A lone tyrosine, the only aromatic residue at the site, lay among aliphatic side chains on a largely helical surface bordered by glutamates and arginines. That surface belonged to the target, a DUF2384 domain-containing protein from a Solirubrobacterales bacterium, and facing it was a 65-residue minibinder with two helices.

Target sequence: MTLTEVGQSETTFAGRLAAAALGSGVGLVDLERLLPVSERTLRRWLDGETNPRPRDRERALEVIVVLEELARVFKPEGAAIWLFAPNPAFDFAKPADLLTEGRYLEVIGAIEAMGEGVFV

Starting binder: LKEEVKARQRADEKELKEKIRTYEQLIDSSKDPELQEKYKKELRVTKRILKTSRRVFRLVMEELQ

This is the structural model for those sequences.
Amino acid sequence: MTLTEVGQSETTFAGRLAAAALGSGVGLVDLERLLPVSERTLRRWLDGETNPRPRDRERALEVIVVLEELARVFKPEGAAIWLFAPNPAFDFAKPADLLTEGRYLEVIGAIEAMGEGVFV
Amino acid sequence: LKEEVKARQRADEKELKEKIRTYEQLIDSSKDPELQEKYKKELRVTKRILKTSRRVFRLVMEELQ
Repeated sequence: MTLTEVGQSETTFAGRLAAAALGSGVGLVDLERLLPVSERTLRRWLDGETNPRPRDRERALEVIVVLEELARVFKPEGAAIWLFAPNPAFDFAKPADLLTEGRYLEVIGAIEAMGEGVFV
Repeated sequence: LKEEVKARQRADEKELKEKIRTYEQLIDSSKDPELQEKYKKELRVTKRILKTSRRVFRLVMEELQ
């Protein structure tokens, strides 16, 4: 690890959230729907001006990891559509609804299952 | 919050490890190759969920410090 990597905020909460959103094609409006905070608060998190409260940070880290996994499976346009569409696997709840309830592992399971559902 | 996160993680890992054991047993006992492949897919998915769960837990615990 170089000294520049130690001095950079590349792995900061704000940087990780921004990278996950960019990589998955999810916008600020979408993040607001996934997290229990206002657009103003999200902008402040992304600018590094405010750290999330612990409960909000936990939820945000769960969402970050989900977005990272979605980026591996979907083109950017697809991830947001999938997140906000009712899904039969969840009794027609939206994946986004599960995330707001903290049920992120069920969402991860669905993403991983899609990766395994290749035709033979 | 720390104790709540730890308790949730312990419960999640217990459930996932039980599923892994179940799928391993189903693979070992199945005579149908197509059904075996289905169980192998489920096993891989479950193992990836467990890995992801541990990653999220590590990130959360690091941020709570």

All structures and binding effects described here were computed, and only experiments could confirm them. Each mutant was built on the best design so far, the incumbent, and compared with it.

The first mutant combined Leu1→Ile, Val56→Arg and Glu63→Lys. The binder's Leu1 had rested on the target's Pro54 and Arg55, Val56 on its Val65 and Tyr104, and Glu63 on its Leu61 and Arg57, forming a salt bridge with the latter. Predicted affinity was far lower, and no reliable bound arrangement emerged. A long, charged arginine may have suited the nonpolar patch poorly, and the lysine may have been repelled by Arg57, but the effects could not be separated.

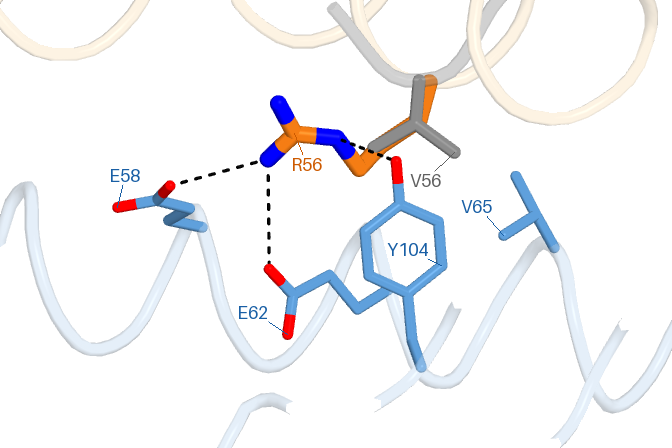
Val56→Arg near the target's Glu58, Glu62, Val65 and Tyr104, with the old side chain gray, the new one orange and target residues blue. Throughout, dashed lines are the polar contacts of just the one model drawn; the discussion ignores those that don't recur across predictions.

Pro33→Glu altered a position in the binder's second helix that had no regular contact with the target. Predicted binding was about the same. The glutamate also stayed clear of the target, which probably left its charge with little influence.

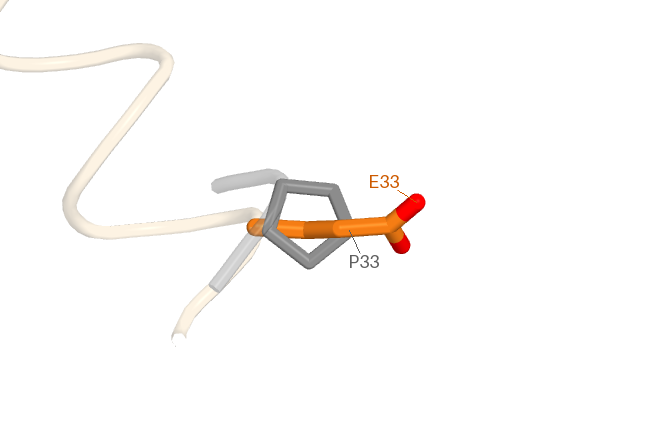
Pro33→Glu, with no target residue near enough to draw.

Next door, Asp32→Asn removed a charge from a binder loop residue that likewise lay off the interface. Computed binding held level. Asparagine found no partner, and although the binder's Arg8 stopped leaning on the target's Tyr104, that carried no evident cost.

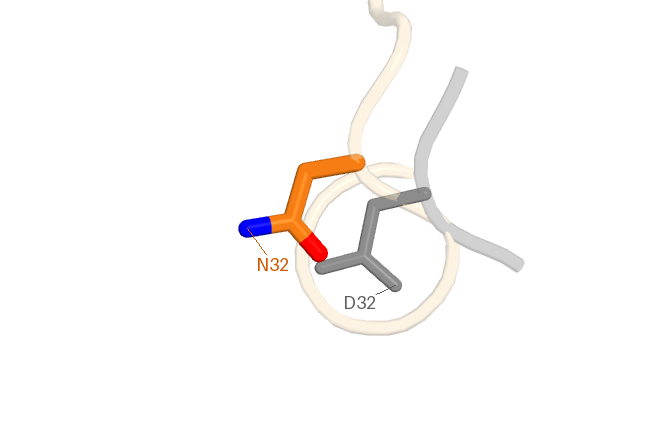
Asp32→Asn, with no target residue within drawing range.

Glu4→Leu replaced a residue in the binder's first helix that had formed a salt bridge with the target's Arg55. The mutant performed much like the incumbent in silico. Leucine made no lasting contact, and Arg8 again left Tyr104. The bridge seemed dispensable, perhaps because water competes effectively for charges at an interface's edge.

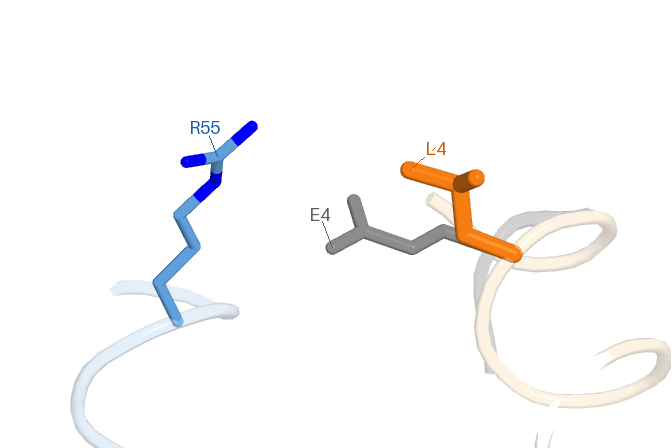
Glu4→Leu beside the target's Arg55.

Leu16→Phe enlarged a first-helix side chain that had made no consistent contact. Predicted affinity was essentially unchanged. The ring reached the target's Leu105, but the binder's Arg8 lost its salt bridge to Glu62, its hydrogen bond to the Gly102 backbone and its contact with Tyr104, while approaching the target's like-charged Arg55. Gains and losses may have cancelled.

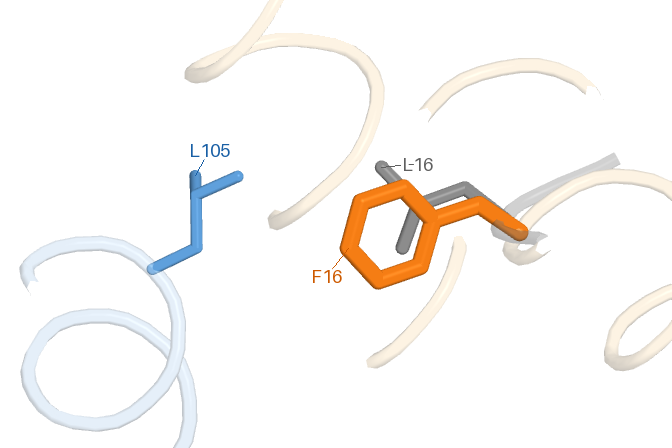
Leu16→Phe and the target's Leu105.

Glu42→Leu, Ile49→Val and Val60→Ile came together along the binder's second helix. Glu42 had lacked a stable partner, Ile49 had lain against the target's Leu105 and Gly109, and Val60 against its Glu58 and Leu61. This mutant was predicted to bind better and became the incumbent. Leu42 now met the target's Val118, Val49 touched Leu105 and Ile108, and Ile60 kept the same neighbors. The binder's Lys41 also reached Val118, and its Val45 reached the target's Ala113. Broader nonpolar packing was a plausible cause, though no single mutation could be credited.

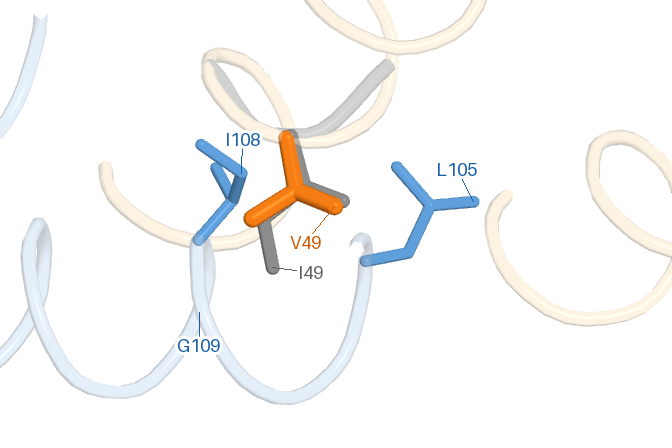
Ile49→Val among the target's Leu105, Ile108 and Gly109.

Glu63→Ser shortened the binder residue that had touched the target's Leu61 and paired with its Arg57. Computed binding went up, and the serine was carried forward. It retained only a packing contact with Arg57, so the contacts alone did not explain the gain. Possibly holding a carboxylate beside nonpolar Leu61 had cost more than the salt bridge repaid.

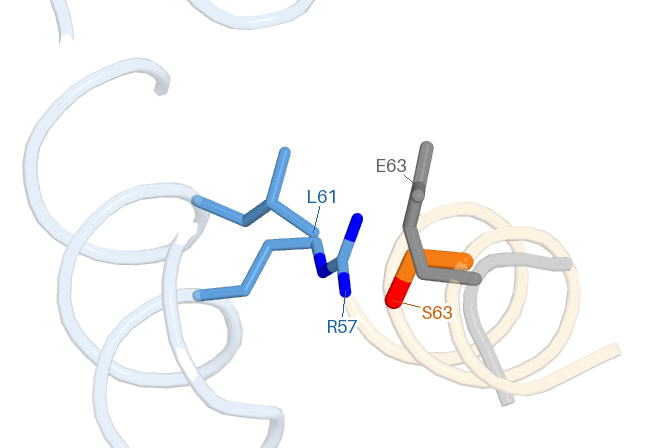
Glu63→Ser near the target's Arg57 and Leu61.

The next mutant carried Lys41→Arg, Val56→Ser and Ile60→Met. In the incumbent, these positions had touched the target's Val118, its Val65 and Tyr104, and its Glu58 and Leu61, respectively. Predicted binding was weaker. Arg41 stayed on Val118 and Met60 additionally reached the target's Glu62, while Ser56 hydrogen-bonded to Tyr104 but let go of Val65. Trading nonpolar packing for a hydroxyl may have been a poor exchange, although either companion mutation could have contributed.

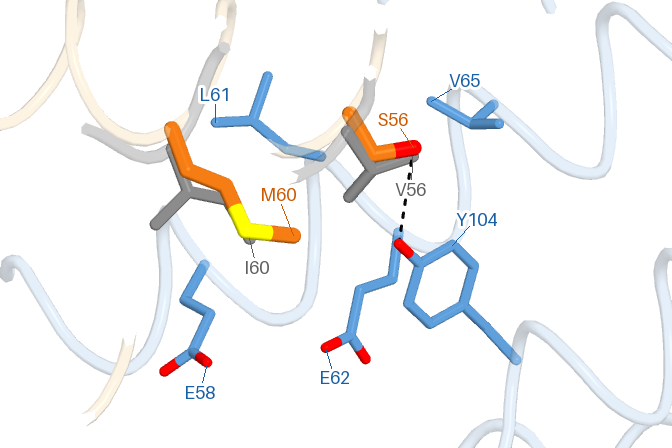
Ile60→Met and Val56→Ser with the target's Glu58, Leu61, Glu62, Val65 and Tyr104.

Val5→Gln, Val56→His and Leu59→Phe were then combined. The binder's Val5 had only grazed the target's Glu58, Val56 had sat on Val65 and Tyr104, and Leu59 on Leu61. The mutant underperformed badly in silico. Gln5 still grazed Glu58, His56 added the target's Leu61 and Phe59 added its Arg16, but the binder's Leu1 and Glu4 lost their hold on the target's Pro54 and Arg55. The bulky rings may have shifted the binder, so that local gains came with losses elsewhere.

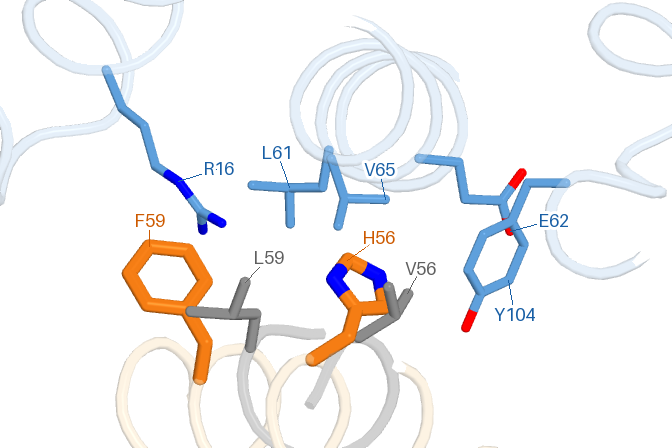
Val56→His and Leu59→Phe with the target's Arg16, Leu61, Glu62, Val65 and Tyr104.

Lys38→Arg kept the positive charge at a second-helix position with no persistent target contact. Predicted affinity stayed about where it was. Arginine just brushed the target's Val118, probably too lightly to matter.

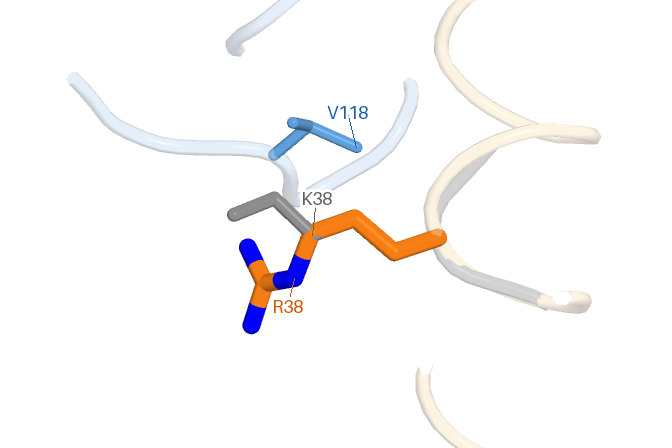
Lys38→Arg near the target's Val118.

Leu16→Glu put a charge where the incumbent's leucine had skimmed the target's Leu105. Computed binding hardly moved. The glutamate made no sustained contact, and the binder's Leu1 slipped off the target's Arg55. As with phenylalanine, the result suggested that little depended on position 16.

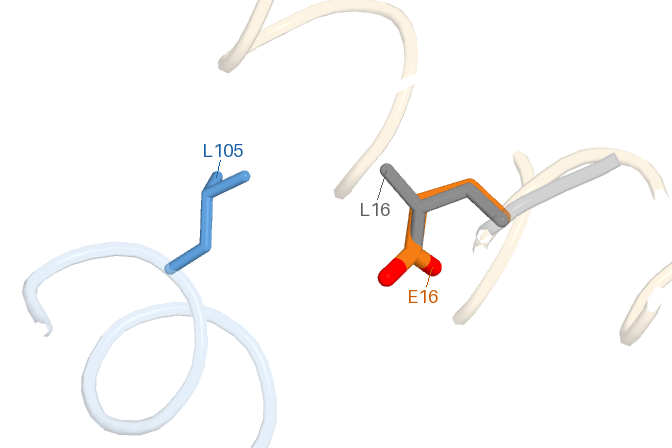
Leu16→Glu and the target's Leu105.

Ser53→Leu enlarged a small second-helix residue that had sat against the target's Leu105. Predicted binding was much weaker. Leucine still touched Leu105, but the binder's Leu1 came away from the target's Pro54 and Arg55, and the Glu4 salt bridge broke. There was probably too little room, so the larger side chain wedged the partners apart despite its seemingly suitable nonpolar chemistry.

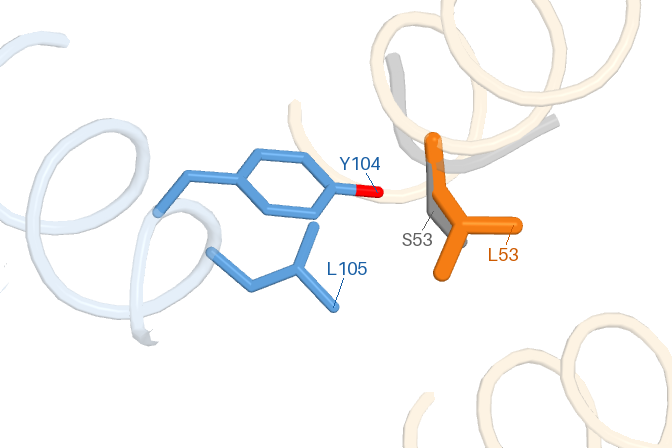
Ser53→Leu against the target's Tyr104 and Leu105.

Arg48→His changed a binder residue that had lain along the target's Glu112 and formed a salt bridge with its Glu116. The mutant was predicted to bind about as well as the incumbent. Histidine gave up the bridge, kept Glu112 and hydrogen-bonded to the target's Glu69, while the binder's Val45 gained contact with Gly109. One polar interaction apparently stood in for another on this acidic stretch.

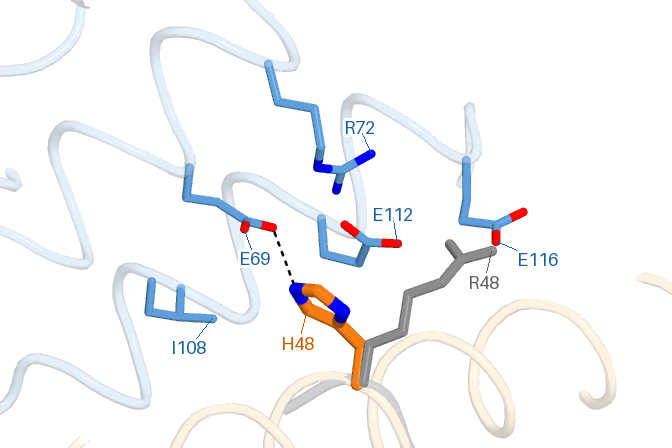
Arg48→His among the target's Glu69, Arg72, Ile108, Glu112 and Glu116.

Leu1→His replaced the binder's N-terminal residue, which had rested on the target's Pro54 and Arg55. Predicted affinity was higher, making this mutant the incumbent. Histidine preserved both contacts and added a hydrogen bond to the target's Glu58. The likely advantage was that its ring could pack and supply a polar partner at once, which an aliphatic side chain cannot do.

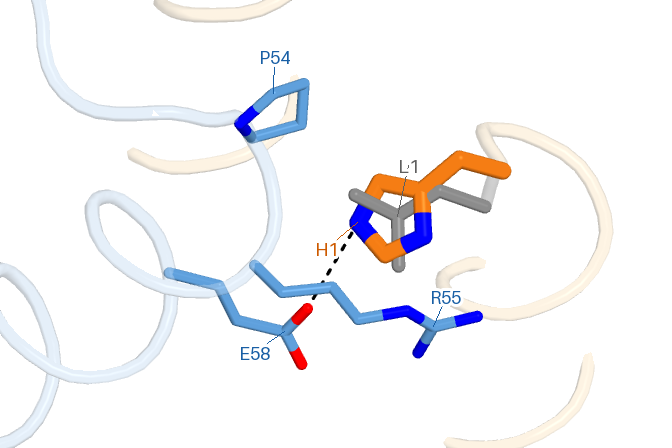
Leu1→His with the target's Pro54, Arg55 and Glu58.

Leu16→Ile changed the branching of the binder side chain that had lightly touched the target's Leu105. Predicted binding was similar. Isoleucine touched Leu105 just as faintly, while the binder's His1 settled against Glu58 and its Arg8 left Tyr104. Position 16 again looked tolerant.

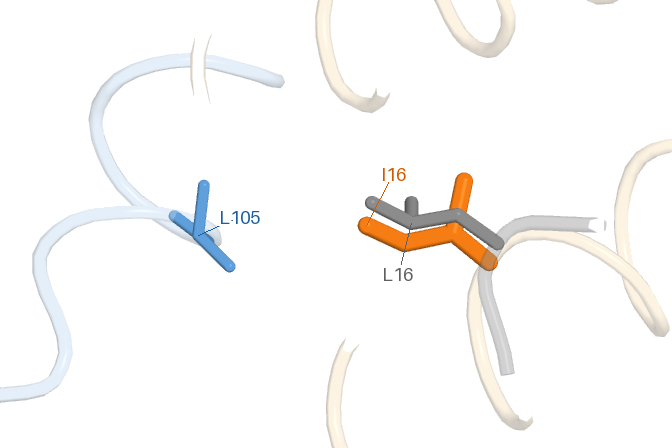
Leu16→Ile beside the target's Leu105.

Arg44→Lys exchanged basic residues where the binder had packed against the target's Glu116 and formed a salt bridge with it. Computed binding showed no real change. Lysine kept both interactions, suggesting that either positive group would serve. Elsewhere, the binder's Arg48 gained a bridge to Glu112, and its Leu59 lost contact with the target's Arg16.

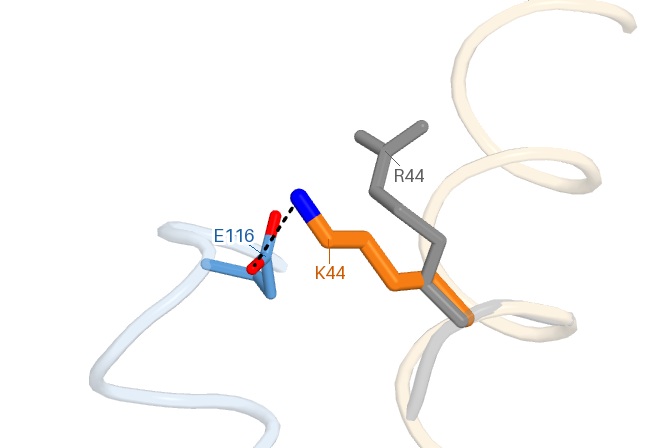
Arg44→Lys facing the target's Glu116.

The best design overall was therefore the Leu1→His mutant, which also carried Glu42→Leu, Ile49→Val, Val60→Ile and Glu63→Ser. It far outperformed the starting binder in silico, and its interface was modelled with confidence.

Final binder: HKEEVKARQRADEKELKEKIRTYEQLIDSSKDPELQEKYKKLLRVTKRVLKTSRRVFRLIMESLQ

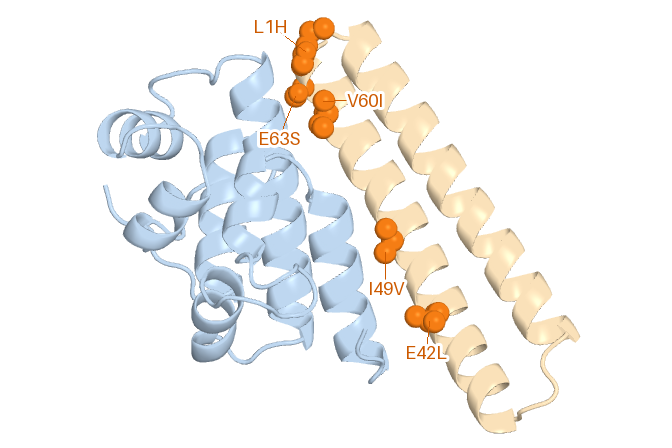
The whole final complex, with the target pale blue, the binder pale orange and side chains that differ from the start as orange spheres.

Against this target, the predictions favored a second helix presenting compact, mostly nonpolar side chains. The binder's Val49, Thr52 and Ser53 covered the target's Leu105 and Ile108, Val56 met Val65 and Tyr104, and Leu59 and Ile60 covered Leu61. Leu42 and Val45 extended the interface to the target's Val118 and Ala113, although the support for Leu42, Val49 and Ile60 applied only to the set.

At the edges, the predictions favored a histidine at binder position 1, able to pack and hydrogen-bond to the target's Glu58, and a small serine at 63 beside its Arg57. The binder's Arg8, Arg44, Arg48 and Arg55 complemented the target's glutamates, though lysine served at 44 and histidine at 48. Binder positions 4, 16, 32, 33 and 38 tolerated the changes tried.

The clearest thing to avoid was bulk at binder position 53. Charged, polar or bulky replacements for Val56 also looked unwise, since every mutant carrying one was predicted to bind worse, although each had other mutations too. A close fit at the center appeared to matter more than keeping every peripheral salt bridge.